The target was ribosome-binding factor A from Chloroflexota.

Target sequence: MAVPTRRQRRVNAVIRQALSELLQRDVADPRIGFATVTDVDTTSDLRQAHVYVSFLGTPEEQKEGLTALRKATSYLRRQLADMVYLRYVPELFIHLDESTERGLRIDRILDDLAISPEQEEE

Starting nanobody, numbered sequentially rather than by an antibody scheme: QVKLEESGGGLVQAGRSLRLSCAASEHLSSFSAMGWFRQAPGKERESVAVINIRSGITSYADSVKGRFTISRDNAKKTLYLQMNSLKPEDTAVYYCAARARDSSGYISWGQGTQVTVSS

Co-folded model of the target and the binder:
Amino acid sequence: MAVPTRRQRRVNAVIRQALSELLQRDVADPRIGFATVTDVDTTSDLRQAHVYVSFLGTPEEQKEGLTALRKATSYLRRQLADMVYLRYVPELFIHLDESTERGLRIDRILDDLAISPEQEEE
Amino acid sequence: QVKLEESGGGLVQAGRSLRLSCAASEHLSSFSAMGWFRQAPGKERESVAVINIRSGITSYADSVKGRFTISRDNAKKTLYLQMNSLKPEDTAVYYCAARARDSSGYISWGQGTQVTVSS
């Protein structure tokens, strides 16, 4: 996985914050009420945003929450357009945040960066 | 910072009722959602009942629909779970959870209260 540019990191943060607010105030589905946006990863062209979301509950409940949230993506994208000052609001793709996979992705990014510093001096 | 304290658990015969309470340290309007979760020994923690604080819309696990009712008293800063027609499979530690309304979305948990349903 390539290291995001400074522009991508900025867009990721803006979208993450806006989606977190939307999930807390505007989504009435209680299956989504405990959802947390844990990460946003935009493509380098800034046209797509991969949104990672954690849910509480059993695996079945997490799947139901994911399905409900995916059905709401058009609404969320429309609301984002009014909340963020982006030239183009990326299309949203919602993924379940499985902590192990997210941790491995973060570790791979850190490994790619470790060559320059004093070698992972934590 | 947010404190949630469950109470009302205990040992009860099947077919009887209990009411759980969850006292919060803040007004319930500070939360976007609140809910009850439970965990039986050797099982994953599962959702029991959830309420969206702003809308009042509720959701229940299929196993408790028609028997359990989530409710709240804003003046007392308390969330309730009325558990009727209890079954041995309802035996678990019951936890209260609340999601902050701010941008952090932090989830606070209570310490849990044991409910044991004997046949």
């Amino acid at each position: 996985m390539a290291v995001p540019t400074r522009r991508q990191r900025r867009v990721n943060a803006v979208i993450r914050q806006a989606l977190s607010e939307l999930l807390q105030r505007d989504v009435a589905d209680p299956r989504i009420g405990f959802a947390t946006v844990t990460d946003v990863d935009t493509t380098s062209d800034l046209r797509q945003a991969h949104v990672y979301v954690s849910f509480l509950g059993t695996p079945e409940e997490q799947k139901e929450g994911l399905t409900a949230l995916r059905k709401a993506t058009s609404y969320l994208r429309r609301q984002l357009a009014d909340m963020v000052y982006l030239r183009y609001v990326p299309e949203l793709f919602i993924h379940l945040d499985e902590s192990t996979e997210r941790g491995l992705r973060i570790d791979r990014i850190l490994d790619d960066l470790a060559i320059s510093p004093e070698q992972e001096e934590e | 910072q947010v404190k949630l304290e469950e109470s009302g658990g205990g040992l009860v015969q099947a077919g009887r009722s209990l009411r759980l309470s969850c006292a919060a340290s803040e007004h319930l309007s500070s939360f976007s959602a609140m809910g009850w979760f439970r965990q039986a020994p050797g099982k994953e923690r599962e959702s029991v009942a959830v309420i969206n604080i702003r809308s009042g819309i509720t959701s229940y696990a299929d196993s408790v629909k028609g028997r359990f009712t989530i409710s709240r008293d804003n003046a007392k800063k308390t969330l309730y779970l009325q558990m009727n027609s209890l079954k041995p499979e309802d035996t678990a530690v019951y936890y209260c959870a609340a999601r902050a309304r701010d941008s952090s979305g932090y989830i606070s948990w209570g310490q849990g209260t044991q409910v044991t349903v004997s046949s």

All structures and effects on binding described here were computed, not measured.

The first variant, I57S, replaced a CDR2 isoleucine that lay against target P30. It was predicted to be neutral, and the starting design remained the running best. The serine only grazed target A28, suggesting that the isoleucine's contact with the proline contributed little in this setting.

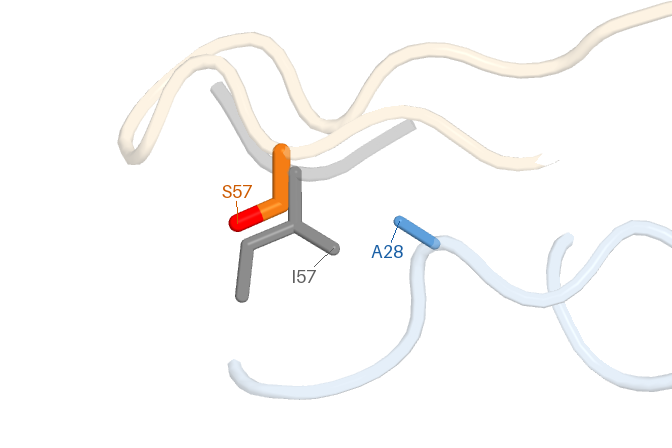
I57S beside target A28, with the old binder superposed on the new pose; old side chains are gray, new ones orange and target residues blue. These views use one predicted model apiece and draw its polar contacts as dashes; the text counts only contacts that most of the models share.

A100S added a hydroxyl to a CDR3 alanine that had only marginal contact with target Q24. Predicted affinity fell, and the mutation was discarded. The variant could not be placed reliably on the target, a result that so faint an original contact did not explain.

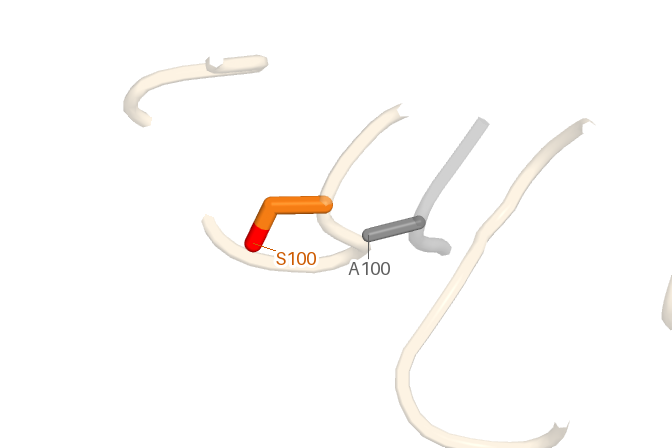
A100S, with no target residue near enough to be drawn.

R54S+S103F changed a CDR2 arginine that brushed target R25 and a CDR3 serine that brushed target Q17, S20 and Q24. Predicted affinity was essentially unchanged, and neither mutation was kept. S54 had no stable contact, while F103 rested against target R16 and hydrogen-bonded to it through the binder backbone. These peripheral changes may have been unimportant, or may have offset each other.

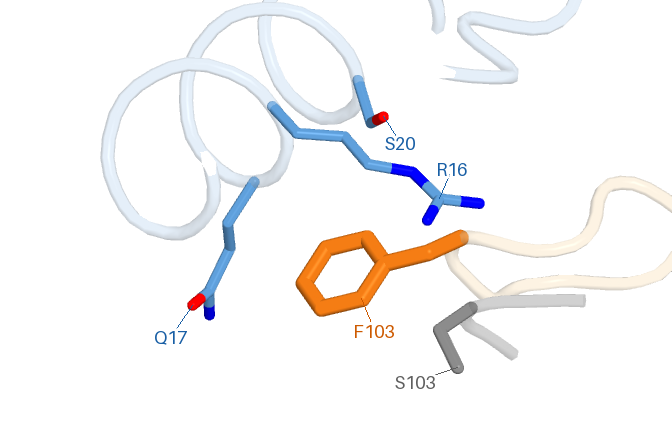
S103F near target R16, Q17 and S20, with the old binder superposed on the new pose.

In CDR1, G35I put a branched side chain on a glycine that lay just within reach of target F34. The mutation was predicted to be strongly deleterious and was dropped. No reliable binding mode emerged. Binder A33, F37, V50 and A97 also surrounded that phenylalanine, so the isoleucine probably filled space the ring needed.

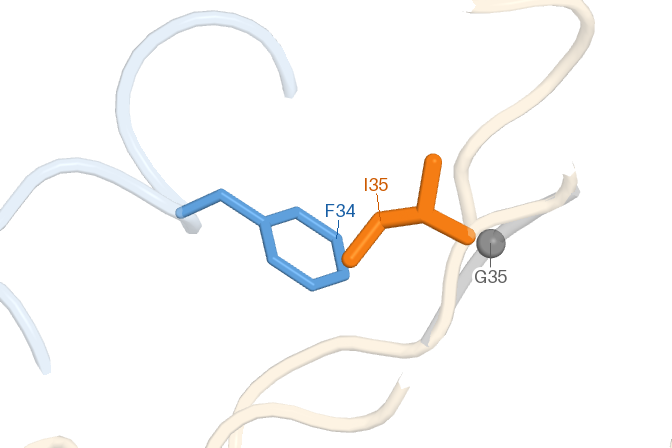
G35I beside target F34, with the variant superposed on the earlier pose.

I57N+I107N substituted amides for two isoleucines, one in CDR2 against target P30 and one in CDR3 against target F34 and L56. Predicted affinity was far lower, and the pair was rejected. The model gave no dependable complex. Since position 57 had tolerated a polar serine, a polar group beside the hydrophobic F34 and L56 was the likelier cause, although the two mutations were not separated.

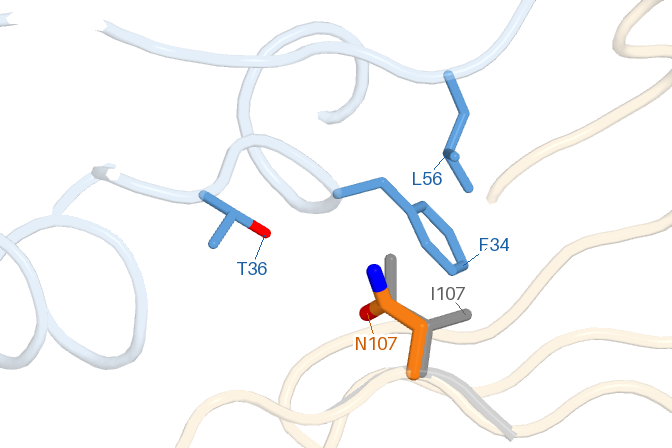
I107N near target F34, T36 and L56, with the variant superposed on the earlier pose.

N52I+T58L altered two CDR2 residues: N52 had hydrogen-bonded to the backbone of target V27, and T58 had skimmed target P30. Predicted affinity rose, and this variant became the running best. I52 gave up the hydrogen bond and settled against target D29 and P30, whereas L58 remained marginal; elsewhere, binder I107 lost contact with target L56. A hydrocarbon side chain against the proline ring offered a plausible explanation, but the gain belonged to the pair.

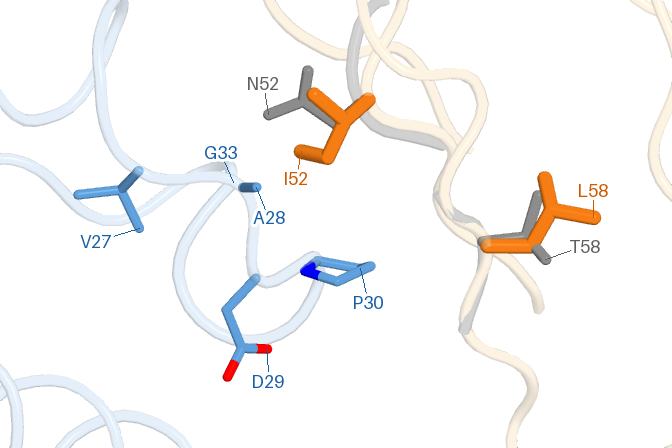
N52I+T58L alongside target V27, A28, D29, P30 and G33.

I52T then made the residue against target D29 and P30 smaller and more polar. Predicted affinity was lower, so isoleucine stayed. The threonine touched target V27, D29 and P30. Binder S32 gained a hydrogen bond to the backbone of target Q24 and binder R54 a salt bridge with target D26, while binder E44 lost target P59. The added polar contacts apparently did not compensate, consistent with a preference for nonpolar bulk at position 52.

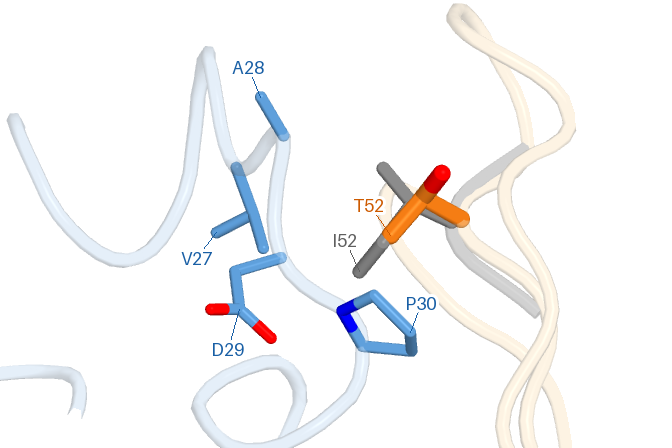
I52T near target V27, A28, D29 and P30, with the old binder superposed on the new pose.

S55W introduced a large aromatic group at a CDR2 serine with no consistent target contact. It was predicted to be beneficial and was carried into the running best. The tryptophan lay against target A28, probably extending the buried surface along that loop. Binder I107 also regained target L56, and binder E46 no longer sat close to the like-charged target E61, although binder R99 lost its hydrogen bond to the backbone of target G33.

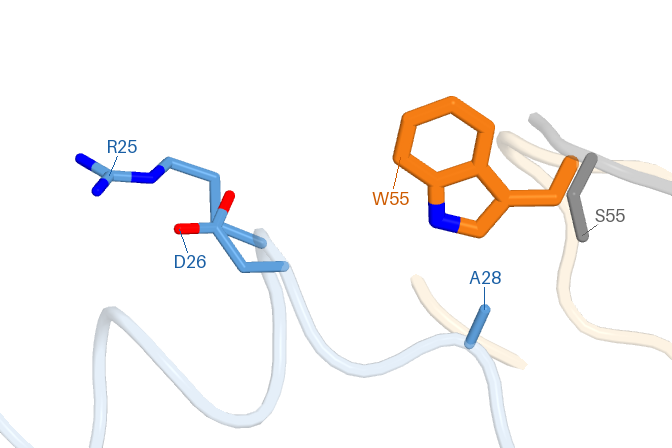
S55W near target R25, D26 and A28.

R99V shortened a CDR3 arginine that lay along target Q24 and F34 and hydrogen-bonded to the backbone of target A35. Predicted affinity fell sharply, and arginine was retained. The variant had no well-defined pose. Valine lacks both the reach and a side-chain donor to serve a backbone carbonyl, which probably accounted for the loss.

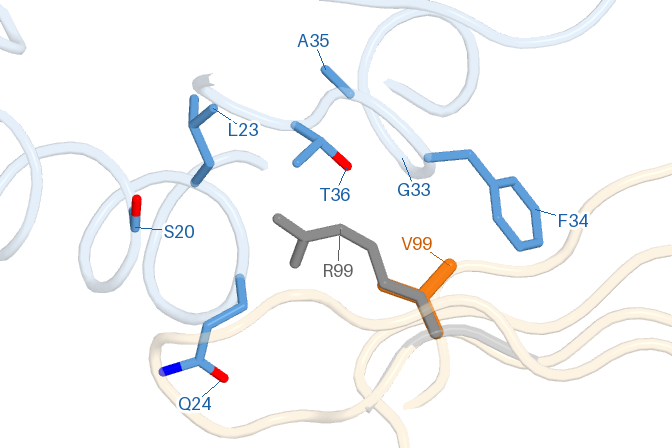
R99V among target S20, L23, Q24 and G33 to T36, with the variant superposed on the earlier pose.

S59I+I107H combined mutations at a CDR2 serine against target P30 and at the CDR3 isoleucine against target F34 and L56. The combination was predicted to be highly deleterious and was set aside. Its placement on the target was uncertain. For the second time, a polar residue at position 107 accompanied a large loss, but crowding of the proline by I59 could also have contributed.

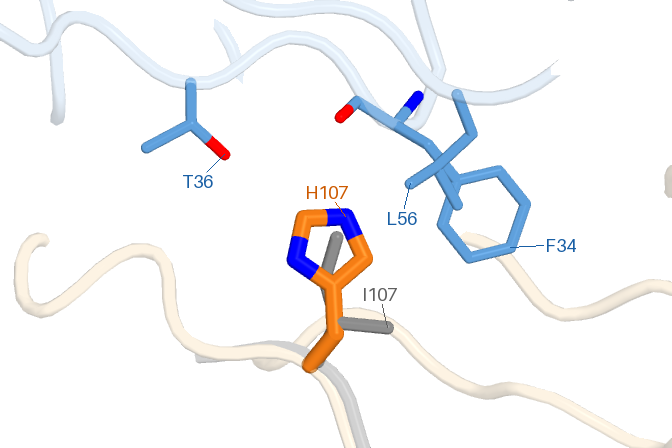
I107H near target F34, T36 and L56, with the variant superposed on the earlier pose.

R99H placed an imidazole where the arginine had met target Q24, F34 and the A35 backbone. Predicted affinity was much lower, leaving the running best unchanged. Again no trustworthy complex was obtained. Histidine can donate a hydrogen bond, but it is shorter, less flexible and mostly uncharged, so a donor alone seemed insufficient.

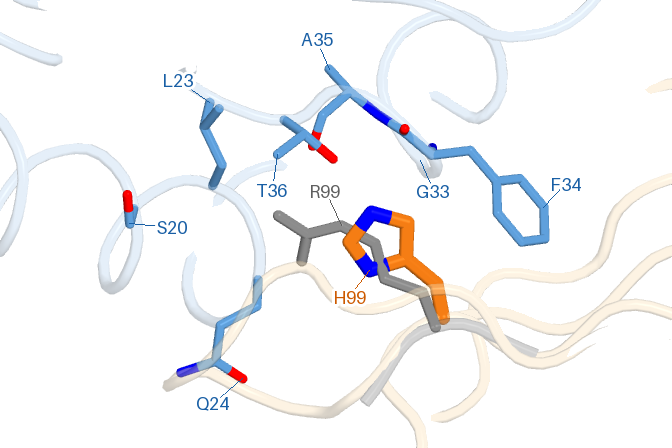
R99H among target S20, L23, Q24 and G33 to T36, with the variant superposed on the earlier pose.

W55S+R99K removed the tryptophan from target A28 and substituted lysine for the arginine contacting target Q24, F34 and A35. The pair was predicted to be neutral and was not adopted. S55 made no lasting contact, and binder E46 again approached target E61. K99 lost Q24 but preserved both the F34 contact and the hydrogen bond to the A35 backbone, suggesting that a long, flexible cation met the needs of this site. The contacts did not explain why removing the tryptophan carried no net cost here.

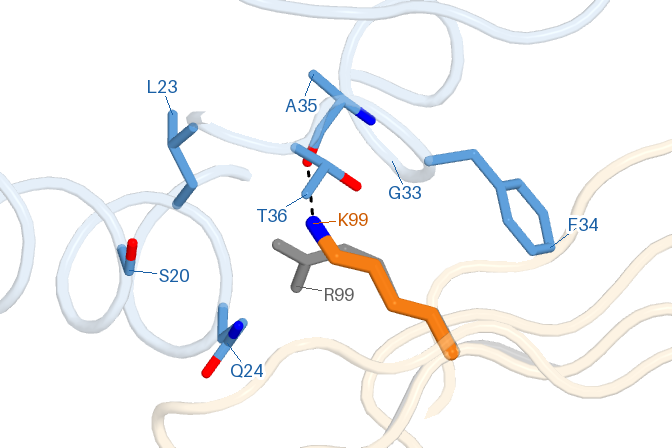
R99K among target S20, L23, Q24 and G33 to T36.

I57V trimmed one carbon from the CDR2 isoleucine, which now touched both target A28 and P30. Predicted affinity stayed about level, and the running best was unaltered. Valine kept P30 but lost A28, and binder E46 sat near target E61. The extra hydrocarbon of isoleucine thus appeared dispensable.

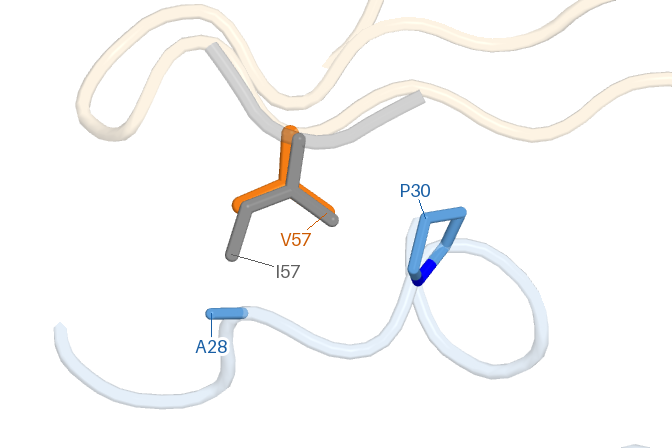
I57V beside target A28 and P30.

W55D exchanged the tryptophan on target A28 for a short acidic residue. Predicted affinity fell, so tryptophan was kept. The aspartate scarcely reached A28, and binder E46 was again close to target E61. Beyond the lost packing, a negative charge probably suited this loop poorly, since it carries target D26 and D29.

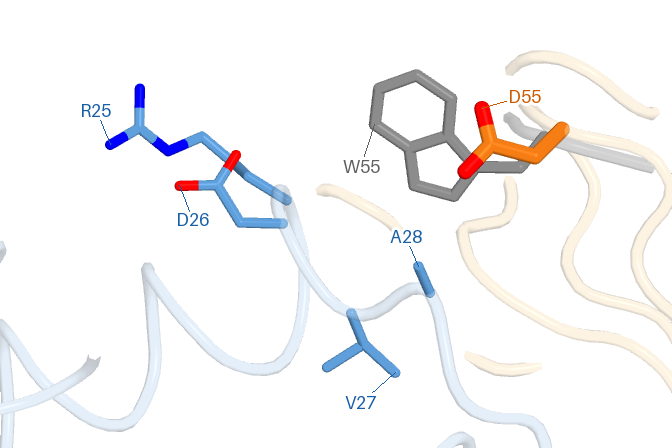
W55D near target R25, D26, V27 and A28.

S32D introduced a carboxylate at a CDR1 serine that rested against target Q24. It was predicted to be strongly deleterious and was not pursued. The model could not settle on a binding mode. A larger, charged group may have been difficult to accommodate and desolvate so close to the target helix.

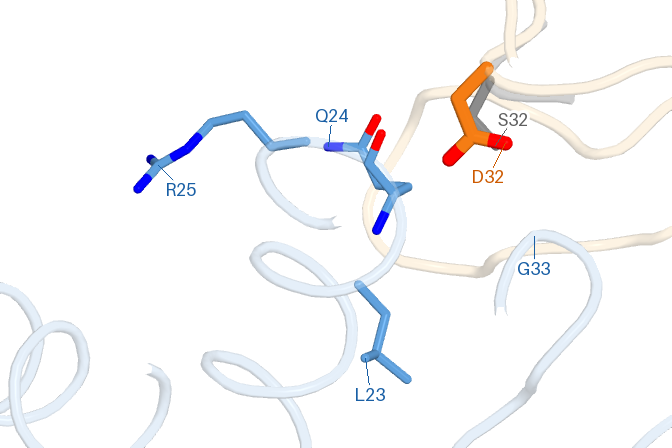
S32D near target L23, Q24, R25 and G33, with the variant superposed on the earlier pose.

A33I enlarged the neighboring CDR1 alanine, which fitted against target G33 and F34. Predicted affinity was far lower, and alanine remained. No credible pose was found. Target G33 has no side chain and lets the binder approach its backbone closely, so isoleucine probably held the surfaces apart.

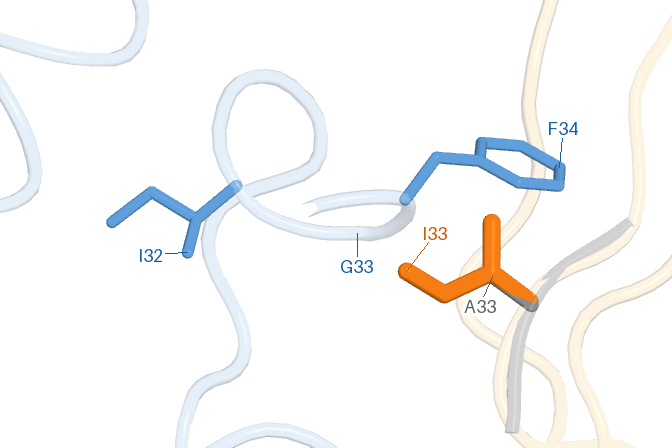
A33I near target I32, G33 and F34, with the variant superposed on the earlier pose.

I57S was then tested on the running best, in which the isoleucine contacted target A28 and P30. Predicted affinity rose, and the mutation was adopted. The serine kept the P30 contact and hydrogen-bonded to the A28 backbone. Binder R99 recovered its bond to the backbone of target G33, although binder I107 lost target L56 and binder E46 lay near target E61. The same mutation had been neutral in the starting design, so the intervening CDR2 mutations may have positioned the hydroxyl to form a bond unavailable to isoleucine or valine.

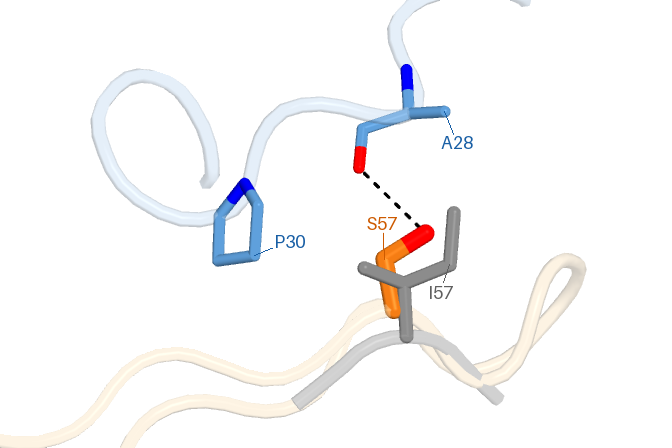
I57S beside target A28 and P30.

The best design overall carried N52I+S55W+I57S+T58L. Its predicted affinity was far higher than that of the starting nanobody, and its interface was modelled with moderate confidence.

Final sequence: QVKLEESGGGLVQAGRSLRLSCAASEHLSSFSAMGWFRQAPGKERESVAVIIIRWGSLSYADSVKGRFTISRDNAKKTLYLQMNSLKPEDTAVYYCAARARDSSGYISWGQGTQVTVSS

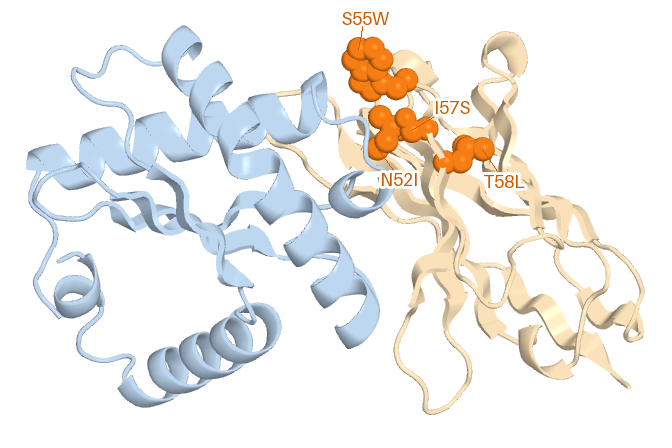
The final complex, with the target in pale blue, the binder in pale orange and the side chains that differ from the start as orange spheres.

Taken together, the predictions favored a hydrophobic enclosure for target F34, built from binder A33, F37, V50, A97 and I107, with framework F37 and W109 covering target L56. Binder positions 33 and 35 appeared to need very small residues, and position 99 a long cationic side chain able to reach the backbone of target A35. Along the target loop from A28 to P30, the favored CDR2 combined a nonpolar residue at 52, a large aromatic at 55 and, in that context, a small hydroxyl at 57. The predictions argued against added bulk at 33 or 35, acids at 32 or 55, shorter residues such as valine or histidine at 99, and serine at 100. Less certainly, because they were tested only in pairs, polar residues at 107 were also disfavored.